A binder for this zinc ribbon domain-containing protein from Acinetobacter baumannii has to cover a chemically mixed site. Loops and strands place aromatic rings, charges of both signs and polar backbone groups close together, and any polar group that gives up water on binding needs a partner in return. The design is a 64-residue minibinder that approaches the site with two helices.

Target sequence: MAVFFAVVGKIAGPSKPEKVASSQETTQDASVTSEPTKKENWINHVSKDEMRGTETRATRTISTNEADFEFPYNGGSNLVLTVRKGNGGTDLILNITKGQFICSSFDGCKVNFKFDSGKIQTVTMVGSDTHDTDILFVESEKTTKMLIQKLKESKKLIIEPSFFQEGTKQFTFDVEGFQEP

Starting binder: QYDEYKKRAYEEYRKDLEELKEYTREQLKEAGSEEERKEILDSFEFFARGLYRNYLFMALVLGQ

Every structure and verdict here comes from computation, and no affinity has been measured. Each mutant is built on, and compared with, the parent sequence, meaning the best design up to that point. Substituted positions always belong to the binder.

## Mutant 1: Y23→Q

Y23, on the first helix, rests against the target's loop residue F71. With Y23→Q, the design scores far below the parent sequence. No reliable binding pose emerges, so there are no new contacts to inspect. Glutamine probably cannot match the broad surface that one aromatic ring offers another.

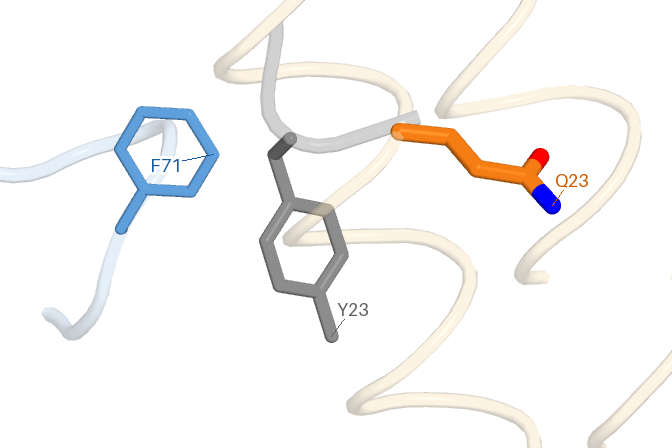
Y23→Q beside target F71, with the old side chain gray, the new one orange and target residues blue. In every panel, a dashed line is a polar contact in that particular model; some don't hold up in repeat predictions, and the text doesn't count them.

## Mutant 2: R53→H

R53, on the second helix, forms salt bridges with the target's D132 and D134. After R53→H, predicted affinity is essentially unchanged, and the parent sequence stays. Histidine touches and hydrogen-bonds to D132 alone, while the binder shifts and F47 loses its backbone hydrogen bond to target Y73. The double salt bridge seems dispensable, at least with a polar partner for D132 in place.

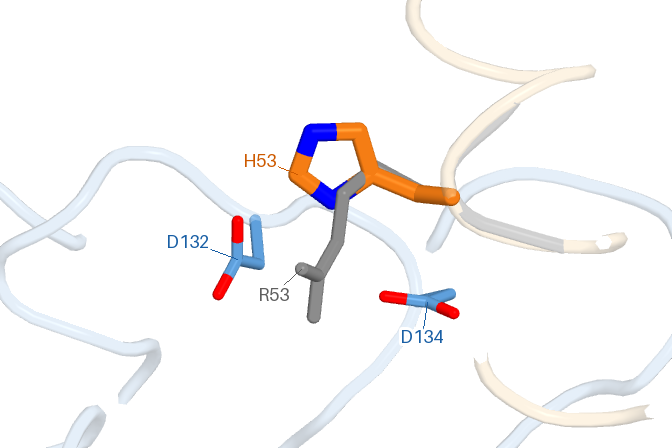
R53→H with target D132 and D134, the old binder overlaid on the new pose.

## Mutant 3: F57→R

F57, on the second helix, lies across the target's V80, N95 and T97. F57→R is predicted to destabilize the complex severely. The mutant has no dependable pose. A plausible cause is that arginine brings a charge that prefers water to an uncharged patch previously covered by a flat ring.

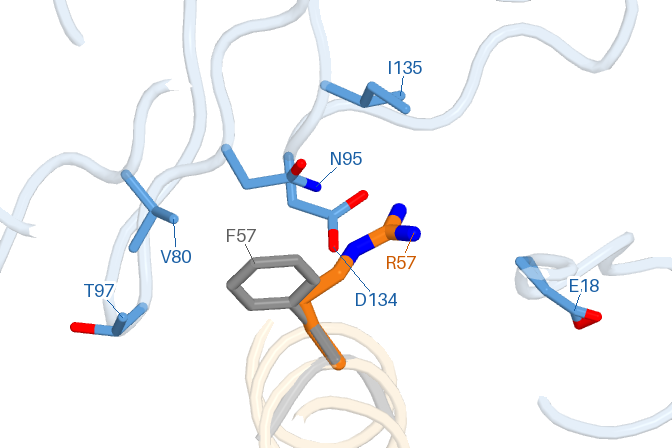
F57→R overlaid on the earlier pose, with target residues including V80, N95 and T97.

## Mutant 4: M58→R

M58, next along the helix, touches only the target's T97. M58→R outperforms the parent sequence in silico by a wide margin and is carried forward. In an adjusted pose, arginine keeps the T97 contact and adds a hydrogen bond to that residue's backbone. Its long stem can pack much as methionine does while its tip donates hydrogen bonds, which may explain the gain.

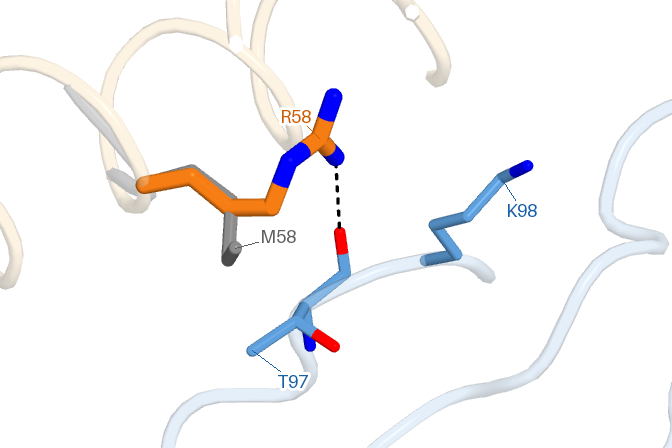
M58→R with target T97 and K98, the old binder overlaid on the new pose.

## Mutant 5: L62→E

Near the end of the second helix, L62 sits against V80 on a target strand. L62→E is expected to reduce affinity. The binder moves, and glutamate finds no lasting contact. Valine offers a carboxylate nothing to pair with, so the likely cost is the lost hydrophobic contact.

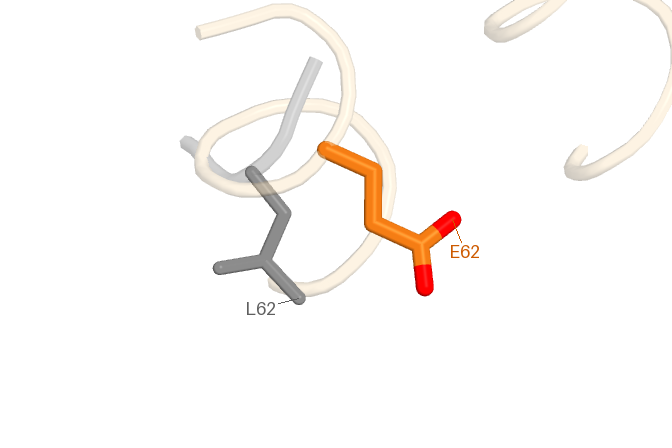
L62→E, the old binder overlaid on the new pose, with no target residue near enough to draw.

## Mutant 6: D42→E + F46→S + G50→I

On the second helix, D42 has no regular target partner, F46 lies against the target's Q100 and F164, and G50 grazes its Y73 and Q100. With all three replaced, predicted affinity falls steeply. No pose can be trusted. Serine removes a large packing surface and isoleucine may crowd a tight spot, but their effects cannot be separated from each other or from D42→E.

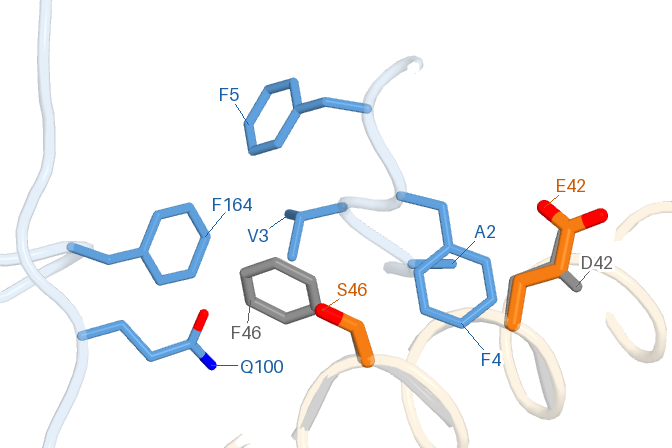
F46→S and D42→E overlaid on the earlier pose, with target residues including Q100 and F164.

## Mutant 7: N54→Q

In the parent sequence, N54 on the second helix hydrogen-bonds to the backbone of target I96 and G99 and nestles against T97 and K98. N54→Q adds one methylene, and the mutant scores far lower. Glutamine keeps the G99 bond and the packing, and also reaches D134, but the I96 bond is gone. The pose shifts, costing binder F47 its backbone bond to Y73. Asparagine appears to be just the length to engage both backbone sites.

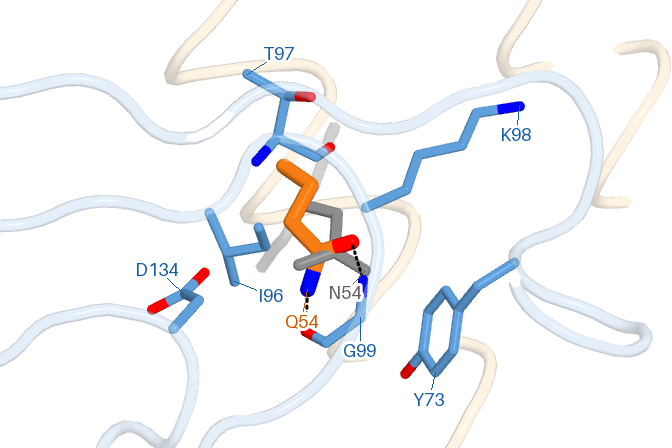
N54→Q among target Y73, I96, T97, K98, G99 and D134.

## Mutant 8: D16→E

D16, on the first helix, forms a salt bridge with the target's K98. D16→E underperforms in silico. The salt bridge survives in a shifted pose, so the contacts do not account for the decline. Possibly the longer, more flexible side chain holds the same charge less precisely.

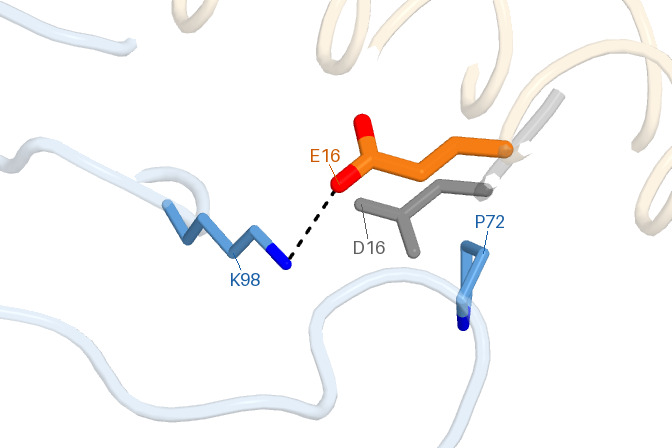
D16→E near target P72 and K98.

## Mutant 9: E19→A + E39→Q + F57→W

E19 on the first helix brushes target F71, E39 on the second has no consistent contact, and F57 covers target V80, N95 and T97. Together, these substitutions are expected to reduce affinity greatly. The binder repositions, with A19 against F71, Q39 still free and L62 now meeting the target's I62. Tryptophan retains N95 and reaches V8 but leaves V80 and T97. The larger ring may fit poorly, although it is not tested alone.

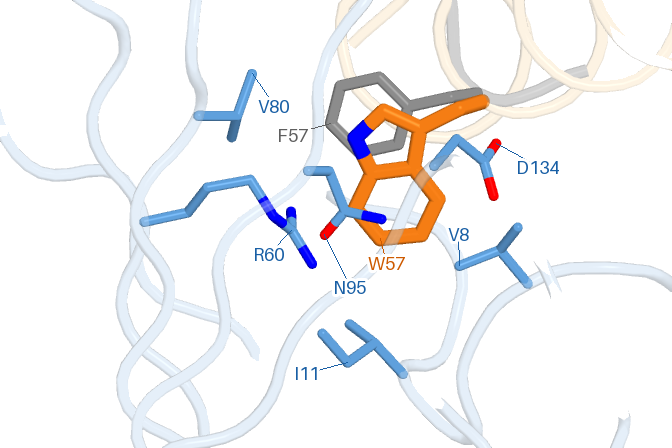
F57→W with target residues including V8, V80 and N95, the old binder overlaid on the new pose.

## Mutant 10: E39→Y

E39 makes no lasting contact in the parent sequence. E39→Y scores about level with it and is not kept. In a shifted pose, tyrosine touches target V7 and hydrogen-bonds to the backbone of A6 and V7. These contacts near the target's N-terminus, outside the main site, seem to add little.

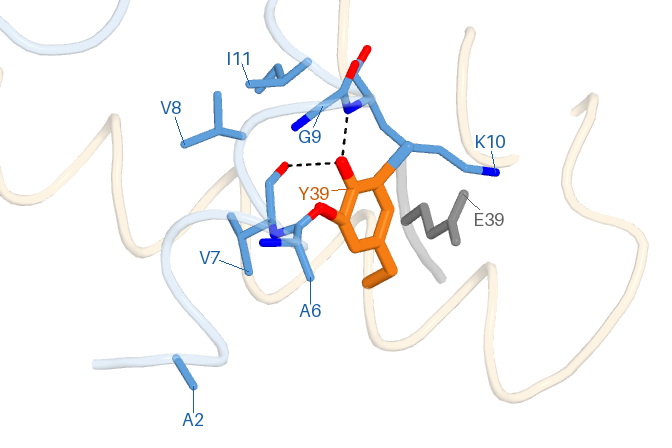
E39→Y beside target residues including A6, V7 and V8.

## Mutant 11: E39→K

E39→K reverses the charge of the same unpartnered glutamate. Predicted affinity hardly moves, and the parent sequence is retained. The pose changes, but lysine also finds no steady partner. With an acid, a base and an aromatic ring faring alike, this position probably has little say in binding.

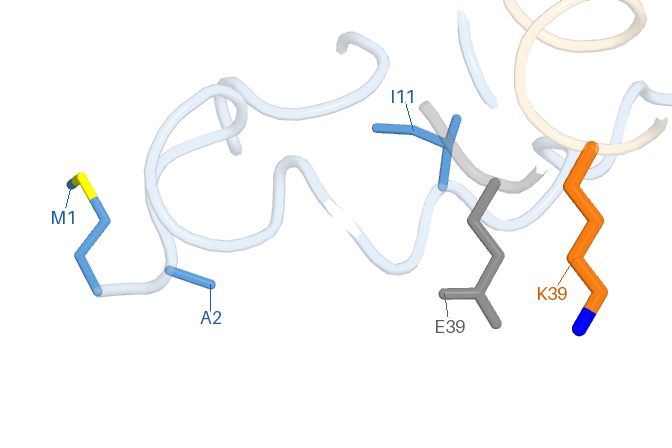
E39→K with target M1, A2 and I11.

## Mutant 12: A9→V

A9, early in the first helix, has no regular contact with the target. A9→V is predicted to stabilize the complex, and the mutant becomes the parent sequence. Valine makes no steady contact either. As the pose shifts, binder E12 loses its salt bridge to K98, and R58 loses its hydrogen bond to the T97 backbone. The contacts do not explain the gain, which might come from packing within the binder. That R58 bond is evidently not required in this background.

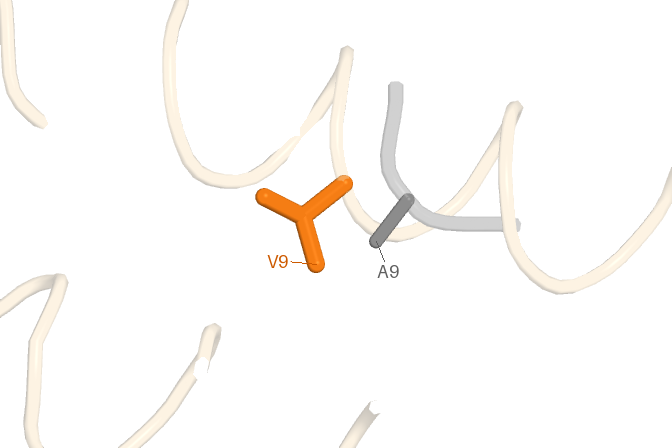
A9→V, with no target residue near enough to draw.

## Mutant 13: Y23→Q

Y23 still rests on target F71, and Y23→Q is now made in a binder carrying R58 and V9. Predicted affinity falls, though less sharply than in mutant 1. This time a pose holds, somewhat displaced: Q23 and E19 both touch F71, while the binder's terminal Q64 stops packing against target H45. Both backgrounds suggest that a ring suits F71 better than an amide does.

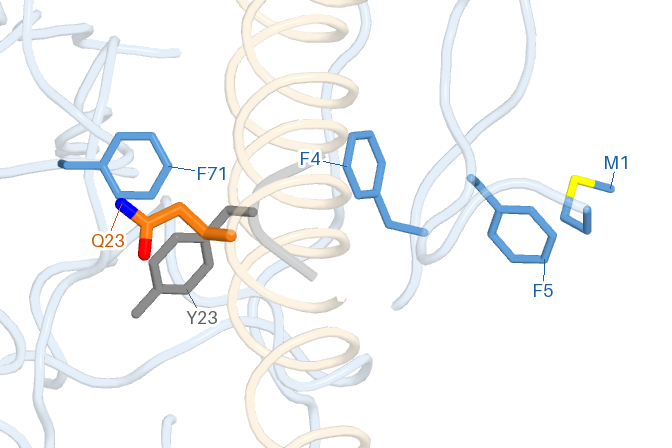
Y23→Q with target F71, M1, F4 and F5.

## Mutant 14: L51→K

L51, midway along the second helix, leans on the target's Y73. L51→K underperforms badly in silico. Lysine touches P72 and Y73 and hydrogen-bonds to the P72 backbone, but the binder moves and Q64 loses both its packing and its hydrogen bond with target H45. One new bond probably cannot repay the cost of placing a charge against these rings.

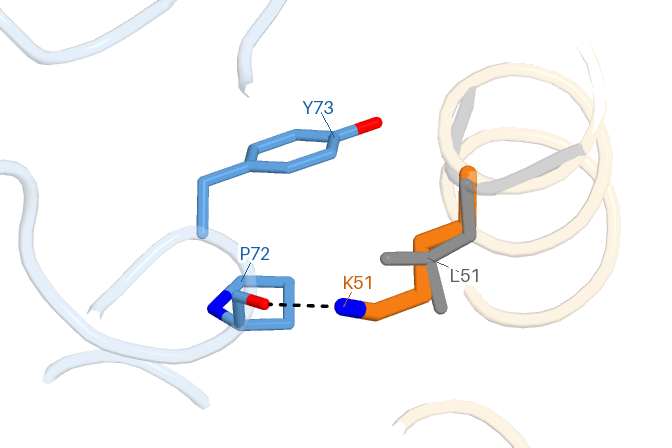
L51→K with target P72 and Y73, the old binder overlaid on the new pose.

## Mutant 15: S43→A + R49→K + L62→N

On the second helix, S43 has no fixed partner, R49 skims target T130 and D132, and L62 contacts target V80. The combination scores well below the parent sequence, a large drop. In the altered pose, A43 just reaches V7, K49 has no steady contact, and N62 only grazes the target's R60, I62 and V80. Binder Q64 again lets go of H45. A polar residue at 62 may hurt, as in mutant 5, but the other substitutions could contribute.

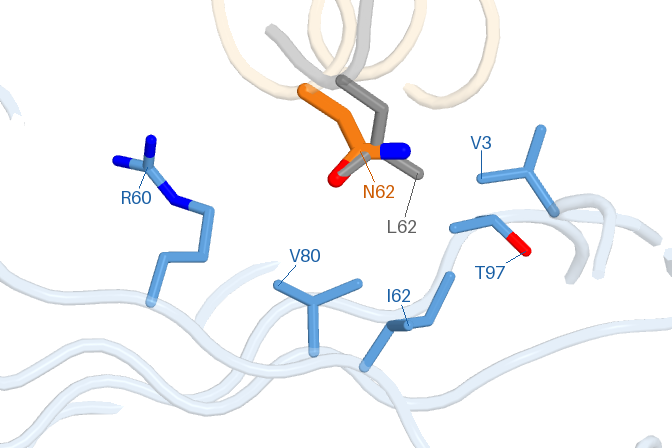
L62→N with target residues including R60, I62 and V80.

## Mutant 16: L20→T + Q27→Y + L51→F

On the first helix, L20 lies against target F71 and P72, and Q27 has no consistent contact, while L51 on the second meets target Y73. The trio is predicted to destabilize the complex heavily. No credible pose results. Shrinking one leucine and enlarging the other could spoil the fit around this aromatic loop, though no single substitution can be blamed.

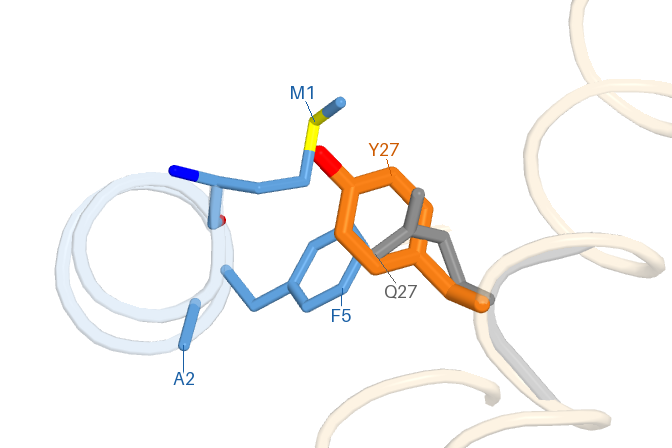
Q27→Y overlaid on the earlier pose, near target M1, A2 and F5.

## Mutant 17: N54→L

N54 holds the backbone of target I96 and G99, and N54→L puts a hydrocarbon of similar size in its place. Predicted affinity plunges. Leucine touches Y73, T97, K98 and D134, but its side chain cannot hydrogen-bond. In the shifted pose, binder L20 leaves P72, and F46 loses both its F164 contact and its backbone bond to Q100. Read with mutant 7, this suggests the site needs an amide with exactly the right reach.

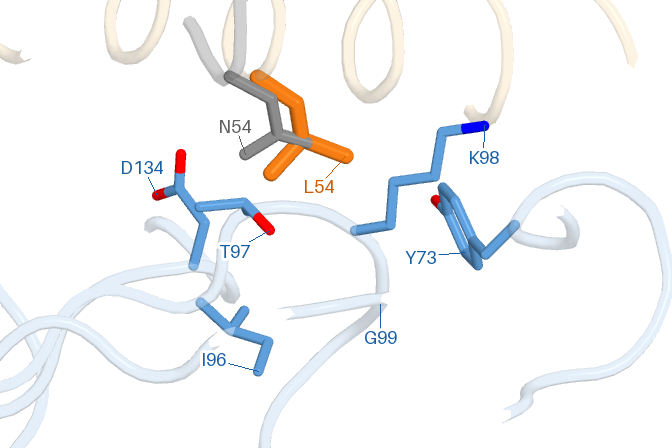
N54→L among target Y73, I96, T97, K98, G99 and D134.

## Mutant 18: E19→G + F44→Y + F47→L

E19 lightly touches target F71, and F44 on the second helix has no regular partner. F47 lies against target P72, Y73 and F164, with a backbone hydrogen bond to Y73. This set is expected to enhance affinity and is carried forward. G19 still brushes F71, Y44 remains free, and L47 keeps the contacts of F47 except F164. The pose adjusts, with binder L51 gaining P72 and Q64 releasing H45. The smaller leucine may let the helix settle onto the loop, but the credit belongs to the three substitutions jointly.

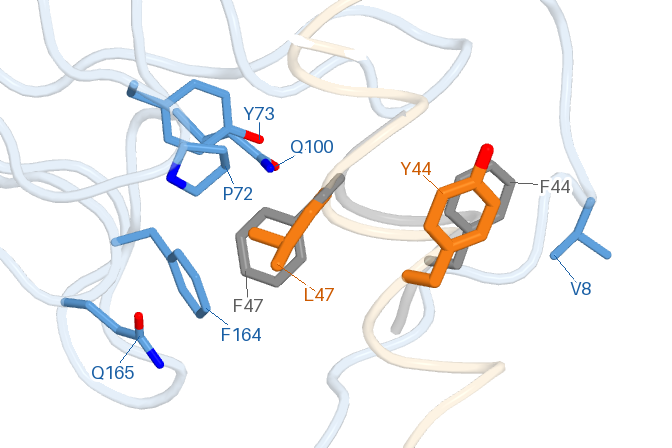
F47→L and F44→Y with target residues including P72, Y73 and F164.

## What this target wants

Mutant 18 is the best design overall, carrying A9→V + E19→G + F44→Y + F47→L + M58→R. It scores far above the starting binder, and its interface is modelled with confidence.

Final binder: QYDEYKKRVYEEYRKDLEGLKEYTREQLKEAGSEEERKEILDSYEFLARGLYRNYLFRALVLGQ

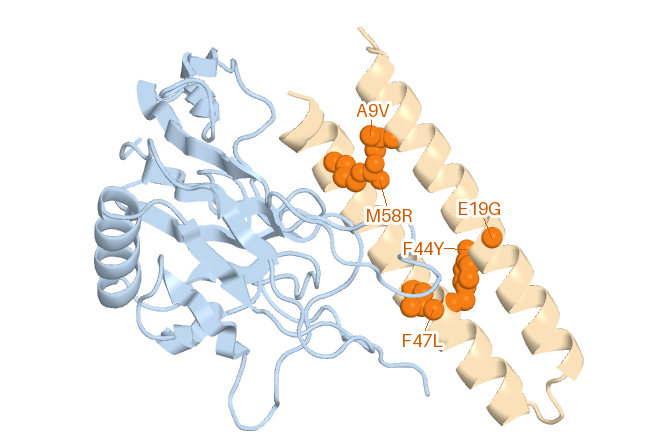
The final complex, with the target pale blue, the binder pale orange and the side chains that differ from the start as orange spheres.

The predictions favor hydrophobic cover for the target's F71, P72 and Y73, supplied by binder L20, Y23, L47 and L51. They also favor F57 across target V80, N95 and T97, with L62 beside it on V80. F46 covers target Q100 and F164, and V61 meets R60, though neither is tested alone.

Among the binder's polar positions, the preference is for asparagine at 54, bonded to the I96 and G99 backbone, and aspartate at 16, paired with K98. Arginine at 58, against T97, gives the largest predicted gain, even though it ends up near the like charge of K98. R49 and R53 pair with the target's D132, and R53 with D134 too, but histidine serves about equally at 53. Position 39 is tolerant, and valine at 9 is favored without steady target contact.

The predictions argue against charges at 51, 57 and 62, glutamine at 23, and a longer side chain at 16 or 54. They also disfavor trading the backbone hydrogen bonds of N54 for extra hydrophobic contact.